Designing a minibinder against NrdH-redoxin

How does a small helical protein grip a surface that is only partly greasy? This site on NrdH-redoxin offers a strand of leucine, isoleucine and valine, bordered by glycine-containing loops and by polar and charged side chains. A binder has to displace water from the hydrocarbon without leaving the neighbouring polar groups stranded.

Nothing here is measured: every structure and every effect on binding comes from a structure prediction model.

The target sequence: MSVTIYTTPTCQYCKMAKQYFQENNIDYTEYDVSENEEKRSEMVEKSGQMGVPVIDVEGQLIVGFDKSVVAEALESSEQTGEAEKQAEEQSASGESKAA

The starting binder: NLVEKIHKIVLKFRKKHGGYDMNYEKYYREEKKYMAKLSKKEVLKFLEKKVKTMLYQIRVKLKKDDDPELRRLYNEALEAYREVRREIEEVENQ

In silico complex, binder last:
Amino acid sequence: MSVTIYTTPTCQYCKMAKQYFQENNIDYTEYDVSENEEKRSEMVEKSGQMGVPVIDVEGQLIVGFDKSVVAEALESSEQTGEAEKQAEEQSASGESKAA
Amino acid sequence: NLVEKIHKIVLKFRKKHGGYDMNYEKYYREEKKYMAKLSKKEVLKFLEKKVKTMLYQIRVKLKKDDDPELRRLYNEALEAYREVRREIEEVENQ
Repeated sequence: MSVTIYTTPTCQYCKMAKQYFQENNIDYTEYDVSENEEKRSEMVEKSGQMGVPVIDVEGQLIVGFDKSVVAEALESSEQTGEAEKQAEEQSASGESKAA
Repeated sequence: NLVEKIHKIVLKFRKKHGGYDMNYEKYYREEKKYMAKLSKKEVLKFLEKKVKTMLYQIRVKLKKDDDPELRRLYNEALEAYREVRREIEEVENQ
């Protein structure tokens, strides 16, 4: 599961979002857009927003940290990721069983 | 105009439903500067992404709590999205 968060150092809601990910054992990639113009442009192009946080859960963009919205995106991504993992696991399980 | 209409909807949603650590007036000024450098089609695509993301978030919140005020805001955002889509189609048909 791929989670990306775009942040700035002074962003309070960004800190809250990262704490939520940590408490729920969600791996994430962070880009500080105050230091990285390429990632700032990427954030703006993907979200239509110039402010942070912007959270990308497997391609679903969420502007701002709202726990209920983030949780829903994670659940939906988990279902999609599970379908992809189930296809891969079925292939890997077949290989494991055969081995 | 469509930019201003969408900004008002976004502001109403973000002020009430939070999660966004920003000075709204500052970022609106920056967005206007950003859009001033774009073609009409690019501005419409920028607005489309803004409204589409907001629509997703409102839908999720309505699933949890069917708030009449939030439902009204959803309808406003959906109308704005349809306007943006119509203008994109007009530009693409030229």

At the start, the binder's third helix crosses the target strand around Leu61 and Val63, and its second helix covers target Met50. Its first helix and the following loop also reach the site. Each mutant is made from the best design so far, the incumbent, and compared with it.

1. We begin with M22H/V60Y. Binder Met22 has no lasting contact, while Val60 rests on target Val69 and Glu72. Predicted binding is reduced. His22 reaches target Tyr13, but Tyr60 keeps only Glu72. Losing the hydrophobic contact with Val69 may be the cost, though the two substitutions cannot be separated.

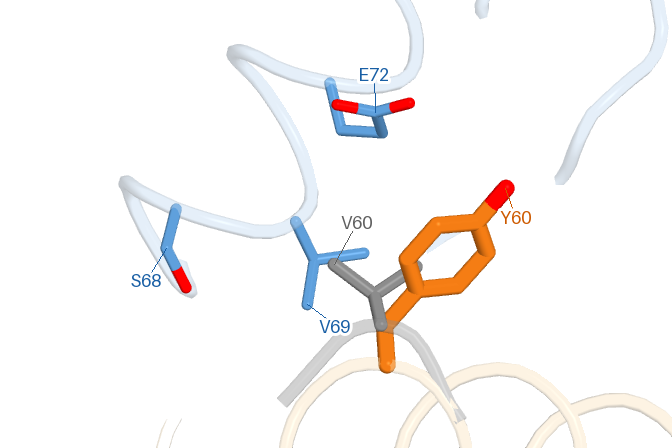
V60Y beside target Ser68, Val69 and Glu72, with the old side chain gray, the new one orange and target residues blue. Each close-up shows one of several predicted models, with close polar atoms joined by dashes; only those that persist from model to model count as bonds in the text.

2. In D21Y/E30V, the binder's loop residue Asp21 starts with a backbone hydrogen bond to target Val52, and Glu30 pairs with target Arg40 and touches Met50. Predicted binding is essentially unchanged, so the incumbent stays. Tyr21 lies against target Gln49, Gly51 and Val52, hydrogen-bonding to the first two, while Val30 keeps Met50. The rearranged loop may offset the lost salt bridge.

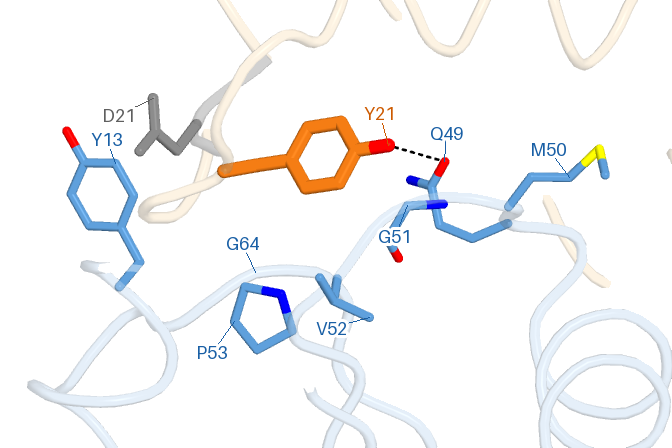
D21Y near target Gln49, Gly51 and Val52, with the old binder laid onto the new pose.

3. E31I/F46Y replaces binder Glu31, which touches target Met50, and Phe46, which covers target Val44 and Gly48. The mutant comes out behind in the prediction. Ile31 still meets Met50, while Tyr46 hydrogen-bonds to the Gly48 backbone and leaves Val44. A hydroxyl's bond may be poor compensation for that nonpolar contact.

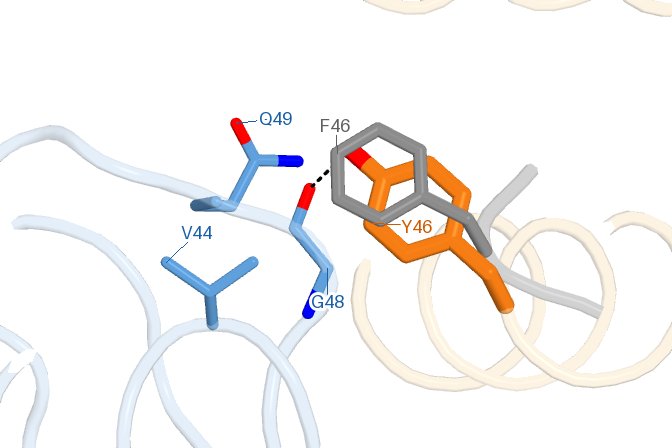
F46Y with target Val44, Gly48 and Gln49.

4. D21Y/Y56T revisits binder Asp21, bonded to the backbone of target Val52, along with Tyr56, which spans target Gln60 and Val69. This is expected to be a weaker binder. Tyr21 now only grazes target Tyr13, the binder loop loses hydrogen bonds to target Gly51 and Phe65, and Thr56 reaches Gln60 alone. Threonine may be too short, but the loop could share the blame.

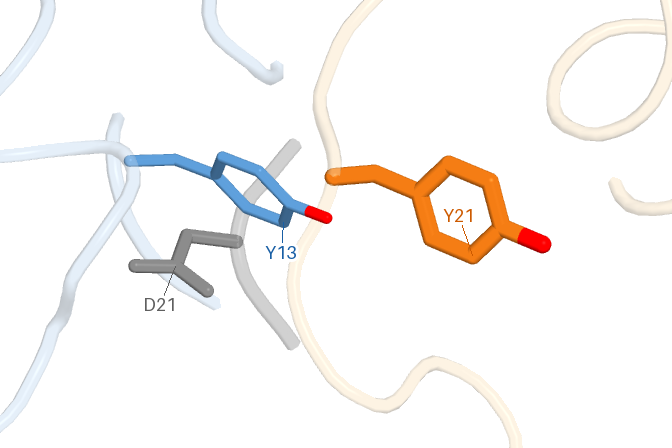
D21Y near target Tyr13, with the old binder superimposed on the new pose.

5. Next is Y27Q/T53I. Tyr27, in the binder's second helix, lies on target Met50 and Gly51; Thr53, in its third, lies on target Leu61 and Val63. Predicted binding is improved, and this becomes the incumbent. Gln27 hydrogen-bonds to target Gln49, and Ile53 sits against target Ser47 and Leu61. An amide plausibly suits the polar loop and a hydrocarbon the strand, but either could supply the gain.

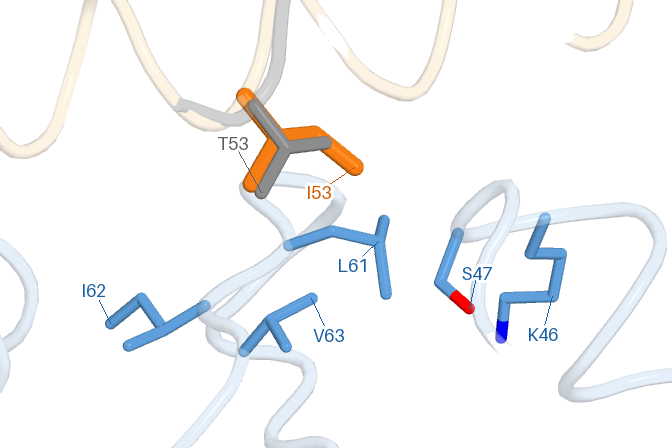
T53I among target Ser47, Leu61 and Val63.

6. G19M/K61H changes binder Gly19, whose backbone bonds to that of target Phe65, and Lys61, which forms a salt bridge with target Asp66 and touches Val69. The mutant comes out ahead in the prediction, and both substitutions are carried forward. Met19 and His61 both lean on Asp66, with the histidine also hydrogen-bonding to it and keeping Val69. Surrounding the aspartate while giving it a polar partner may serve better than a flexible charge pair.

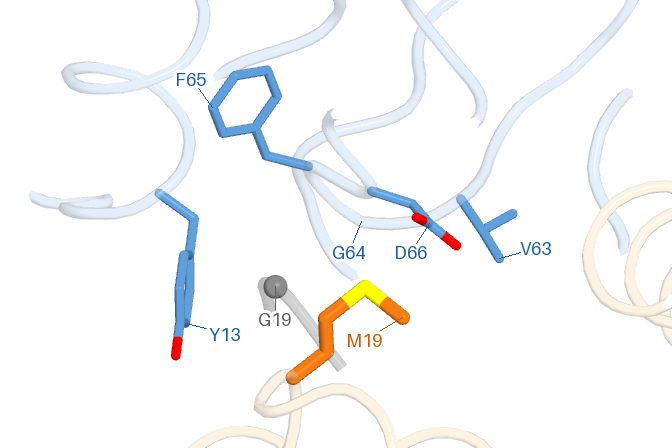
G19M near target Gly64, Phe65 and Asp66.

7. Consider E30I/V60M. Binder Glu30 now only brushes target Met50, and Val60 still meets target Val69 and Glu72. The prediction is about level, leaving the incumbent in place. Ile30 settles against Met50, while Met60 holds Val69 without Glu72. A small gain and loss may cancel, or neither contact may matter much.

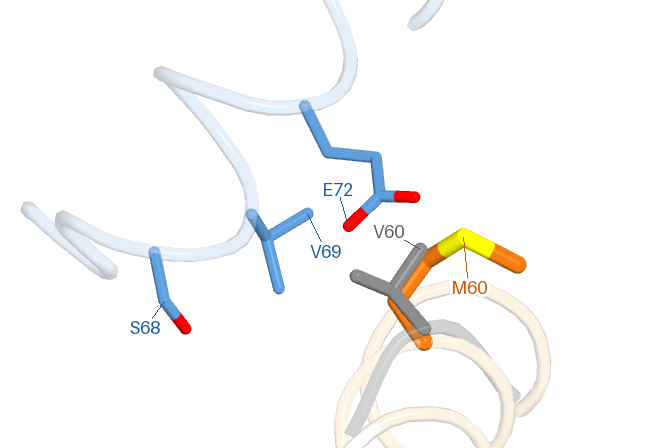
V60M with target Ser68, Val69 and Glu72.

8. V60I/K63E alters binder Val60, on target Val69 and Glu72, and reverses the charge of Lys63, the salt-bridge partner of that glutamate. Predicted binding holds steady, and neither substitution is kept. Ile60 preserves the valine's contacts, while Glu63 finds no stable partner. The salt bridge seems dispensable, perhaps because water competes well for these charges.

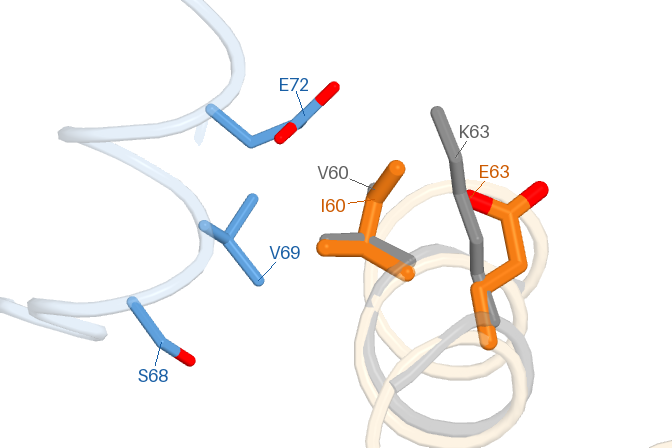
V60I/K63E facing target Ser68, Val69 and Glu72.

9. In Q57Y/K64A, the outgoing binder Gln57 lies on target Ile62 and Val69 and hydrogen-bonds to Asp66 and the Val63 backbone. Binder Lys64 just skims target Ser68 and Glu72. The mutant is expected to be a far weaker binder. Tyr57 keeps the backbone bond but not the bond to Asp66, and Ala64 makes no steady contact. Binder Met19 and His61 stop pressing on Asp66, suggesting that the bulky ring disrupts its neighbours.

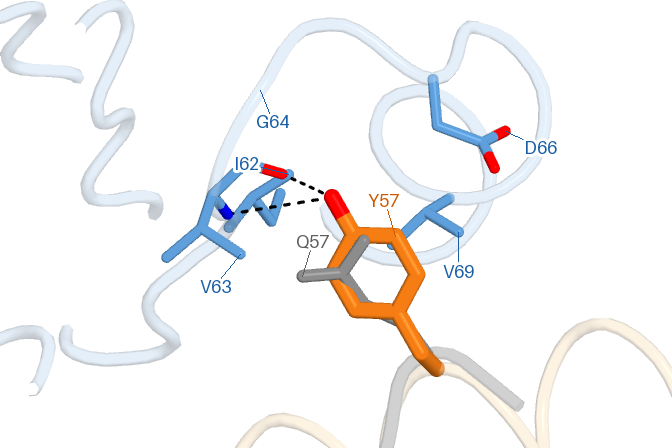
Q57Y among target Ile62, Val63, Asp66 and Val69.

10. F13H/Q57M replaces the same binder glutamine, with its bonds to target Val63 and Asp66, and Phe13, which scarcely reaches Asp66. Predicted binding is much the same, and the incumbent stands. His13 has no regular partner, while Met57 fits against target Ile62, Val63, Asp66 and Val69 without hydrogen bonds. Packing by a slim, flexible chain can apparently stand in for them.

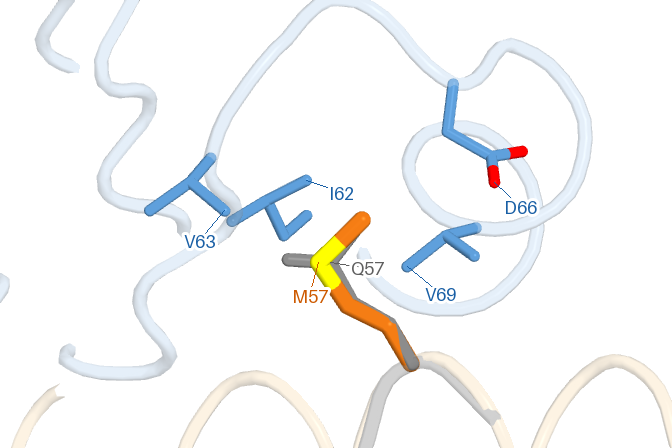
Q57M among target Ile62, Val63, Asp66 and Val69.

11. We turn to I53Q/H61N. In the incumbent, Ile53 contacts target Ser47, Leu61 and Val63, and His61 engages target Asp66 and Val69. Predicted binding falls sharply. Gln53 stays on Leu61 and Val63 but leaves Ser47, and Asn61 retains only the hydrogen bond to Asp66. An amide against a greasy strand and the loss of the ring's packing are both plausible penalties.

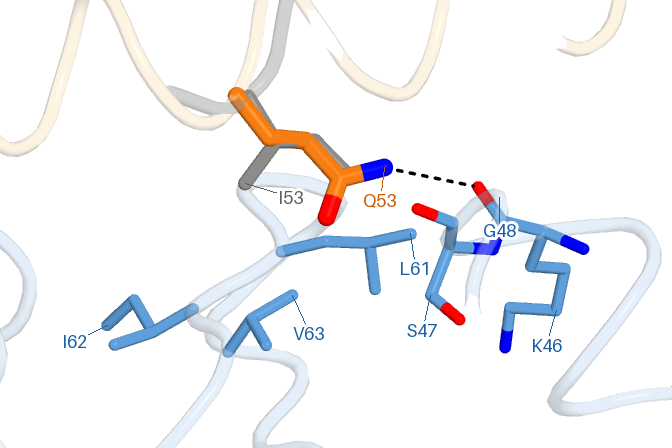
I53Q beside target Ser47, Leu61 and Val63.

12. Q57Y/H61L exchanges binder Gln57 and His61, which both hydrogen-bond to target Asp66 and touch Val69. The prediction puts this mutant behind the incumbent. Tyr57 lies on target Ile62, Asp66 and Val69 without the bond to the Val63 backbone, and Leu61 touches only Val69. Neither now bonds to the aspartate, and tyrosine again looks a poor fit, although it is never tested alone.

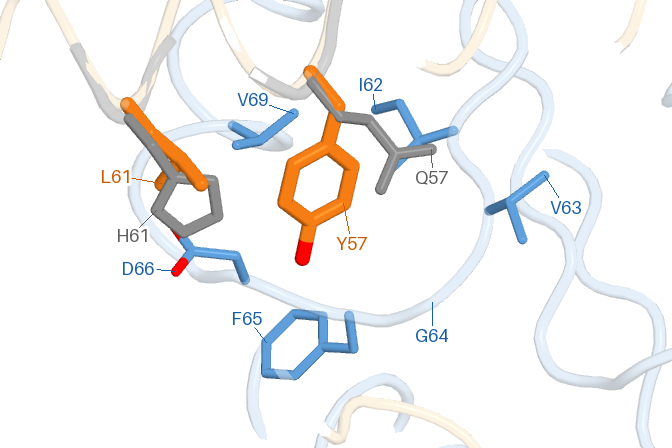
Q57Y/H61L near target Ile62, Asp66 and Val69, with the old binder laid onto the new pose.

13. E30D/I53L shortens binder Glu30, at the fringe of target Met50, and reshapes Ile53, on target Ser47, Leu61 and Val63. A weaker binder is predicted. Both new residues keep the old partners, so their contacts do not explain the result. Elsewhere, binder Gln27 loses its bond to target Gln49, which may reflect a subtle shift in fit.

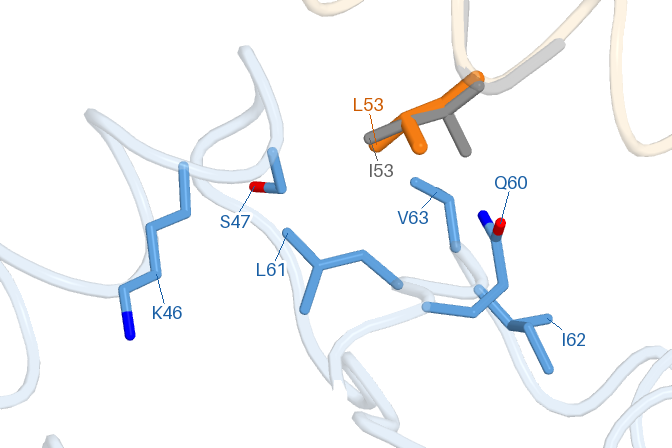
I53L against target Ser47, Leu61 and Val63.

14. R14P/D21N involves Arg14, in the binder's first helix, which hydrogen-bonds to target Gln49, and Asp21, now only glancing off target Tyr13. Predicted binding is reduced. Pro14 makes no lasting contact, and Asn21 merely brushes target Tyr13 and Val52. The missing arginine bond is a likely cause, and proline may also distort the helix.

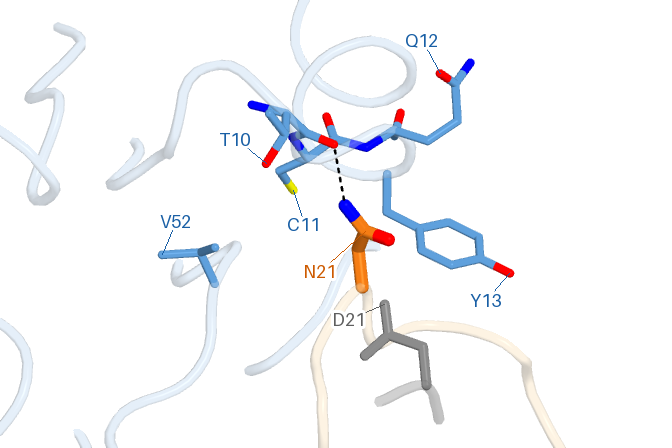
D21N near target Tyr13 and Val52, with the old binder superimposed on the new pose.

15. With F13I/R14N, we change binder Phe13, marginally in touch with target Asp66, and Arg14, bonded to target Gln49. This one trails in the prediction. Neither new side chain holds on to the target, and binder Gln57 loses its bond to Asp66. Asparagine is probably too short to reach Gln49, so position 14 seems to need more than freedom from proline.

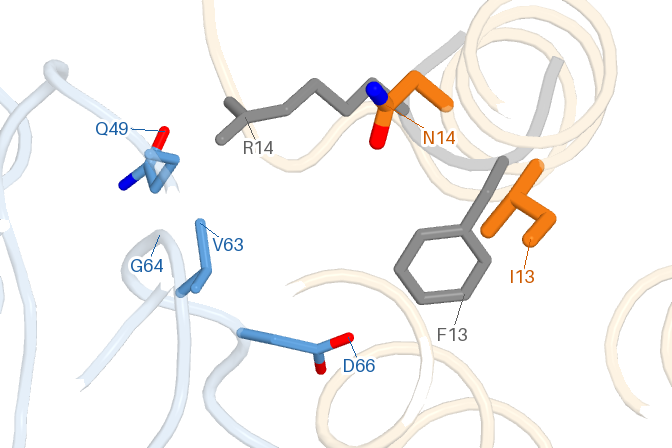
F13I/R14N with target Gln49, Val63 and Asp66.

16. M19Q/Q57E replaces binder Met19, resting on target Asp66, and Gln57, which bonds to Asp66 and Val63 and touches Ile62 and Val69. The mutant is expected to bind more weakly. Gln19 still meets Asp66, but Glu57 keeps only Val69 and the Val63 backbone bond. Binder Arg14 and Gln27 also release target Gln49. Repulsion between the new carboxylate and Asp66 is a reasonable explanation.

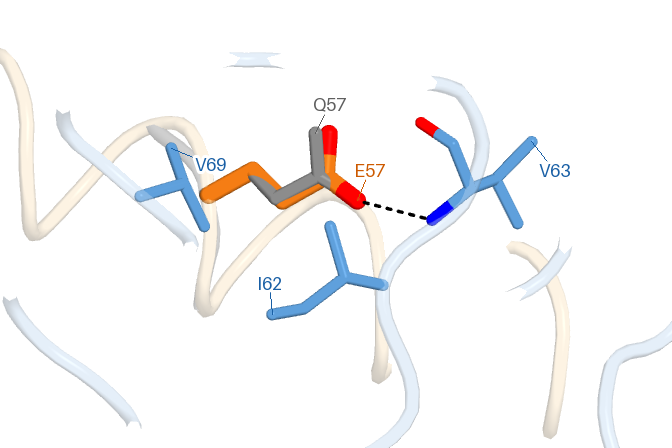
Q57E near target Ile62, Val63 and Val69, with the old binder laid onto the new pose.

The best design overall is mutant 6, which carries G19M/Y27Q/T53I/K61H. It is expected to be a stronger binder than the starting design, and its interface is modelled with confidence.

Its sequence: NLVEKIHKIVLKFRKKHGMYDMNYEKQYREEKKYMAKLSKKEVLKFLEKKVKIMLYQIRVHLKKDDDPELRRLYNEALEAYREVRREIEEVENQ

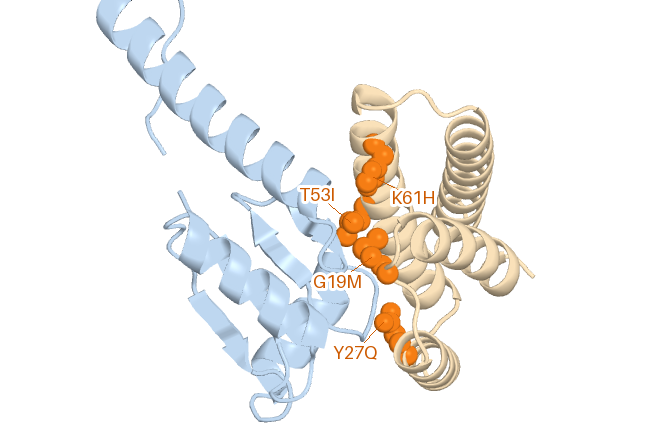
The final complex, with the target pale blue, the binder pale orange and side chains that differ from the start as orange spheres.

So what does this target want? The predictions favor a third helix that lays nonpolar surface across the site: binder Phe46 on target Val44, Ile53 on target Leu61 and Val63, and Tyr56 and an aliphatic residue at 60 on target Val69. Around target Asp66, they favor binder Met19, a histidine at 61 that both packs and bonds, and a slender, neutral glutamine or methionine at 57. On the opposite flank, binder Arg14 and Gln27 supply hydrogen bonds to target Gln49, while Glu31 and Tyr34 cover target Met50. The binder's charges at 30 and 63 appear negotiable.

The predictions argue against tyrosine at binder positions 46, 57 or 60, glutamate at 57, glutamine or leucine at 53, threonine at 56, asparagine or leucine at 61, and giving up Arg14. Because the substitutions come in pairs, each of these preferences remains an inference.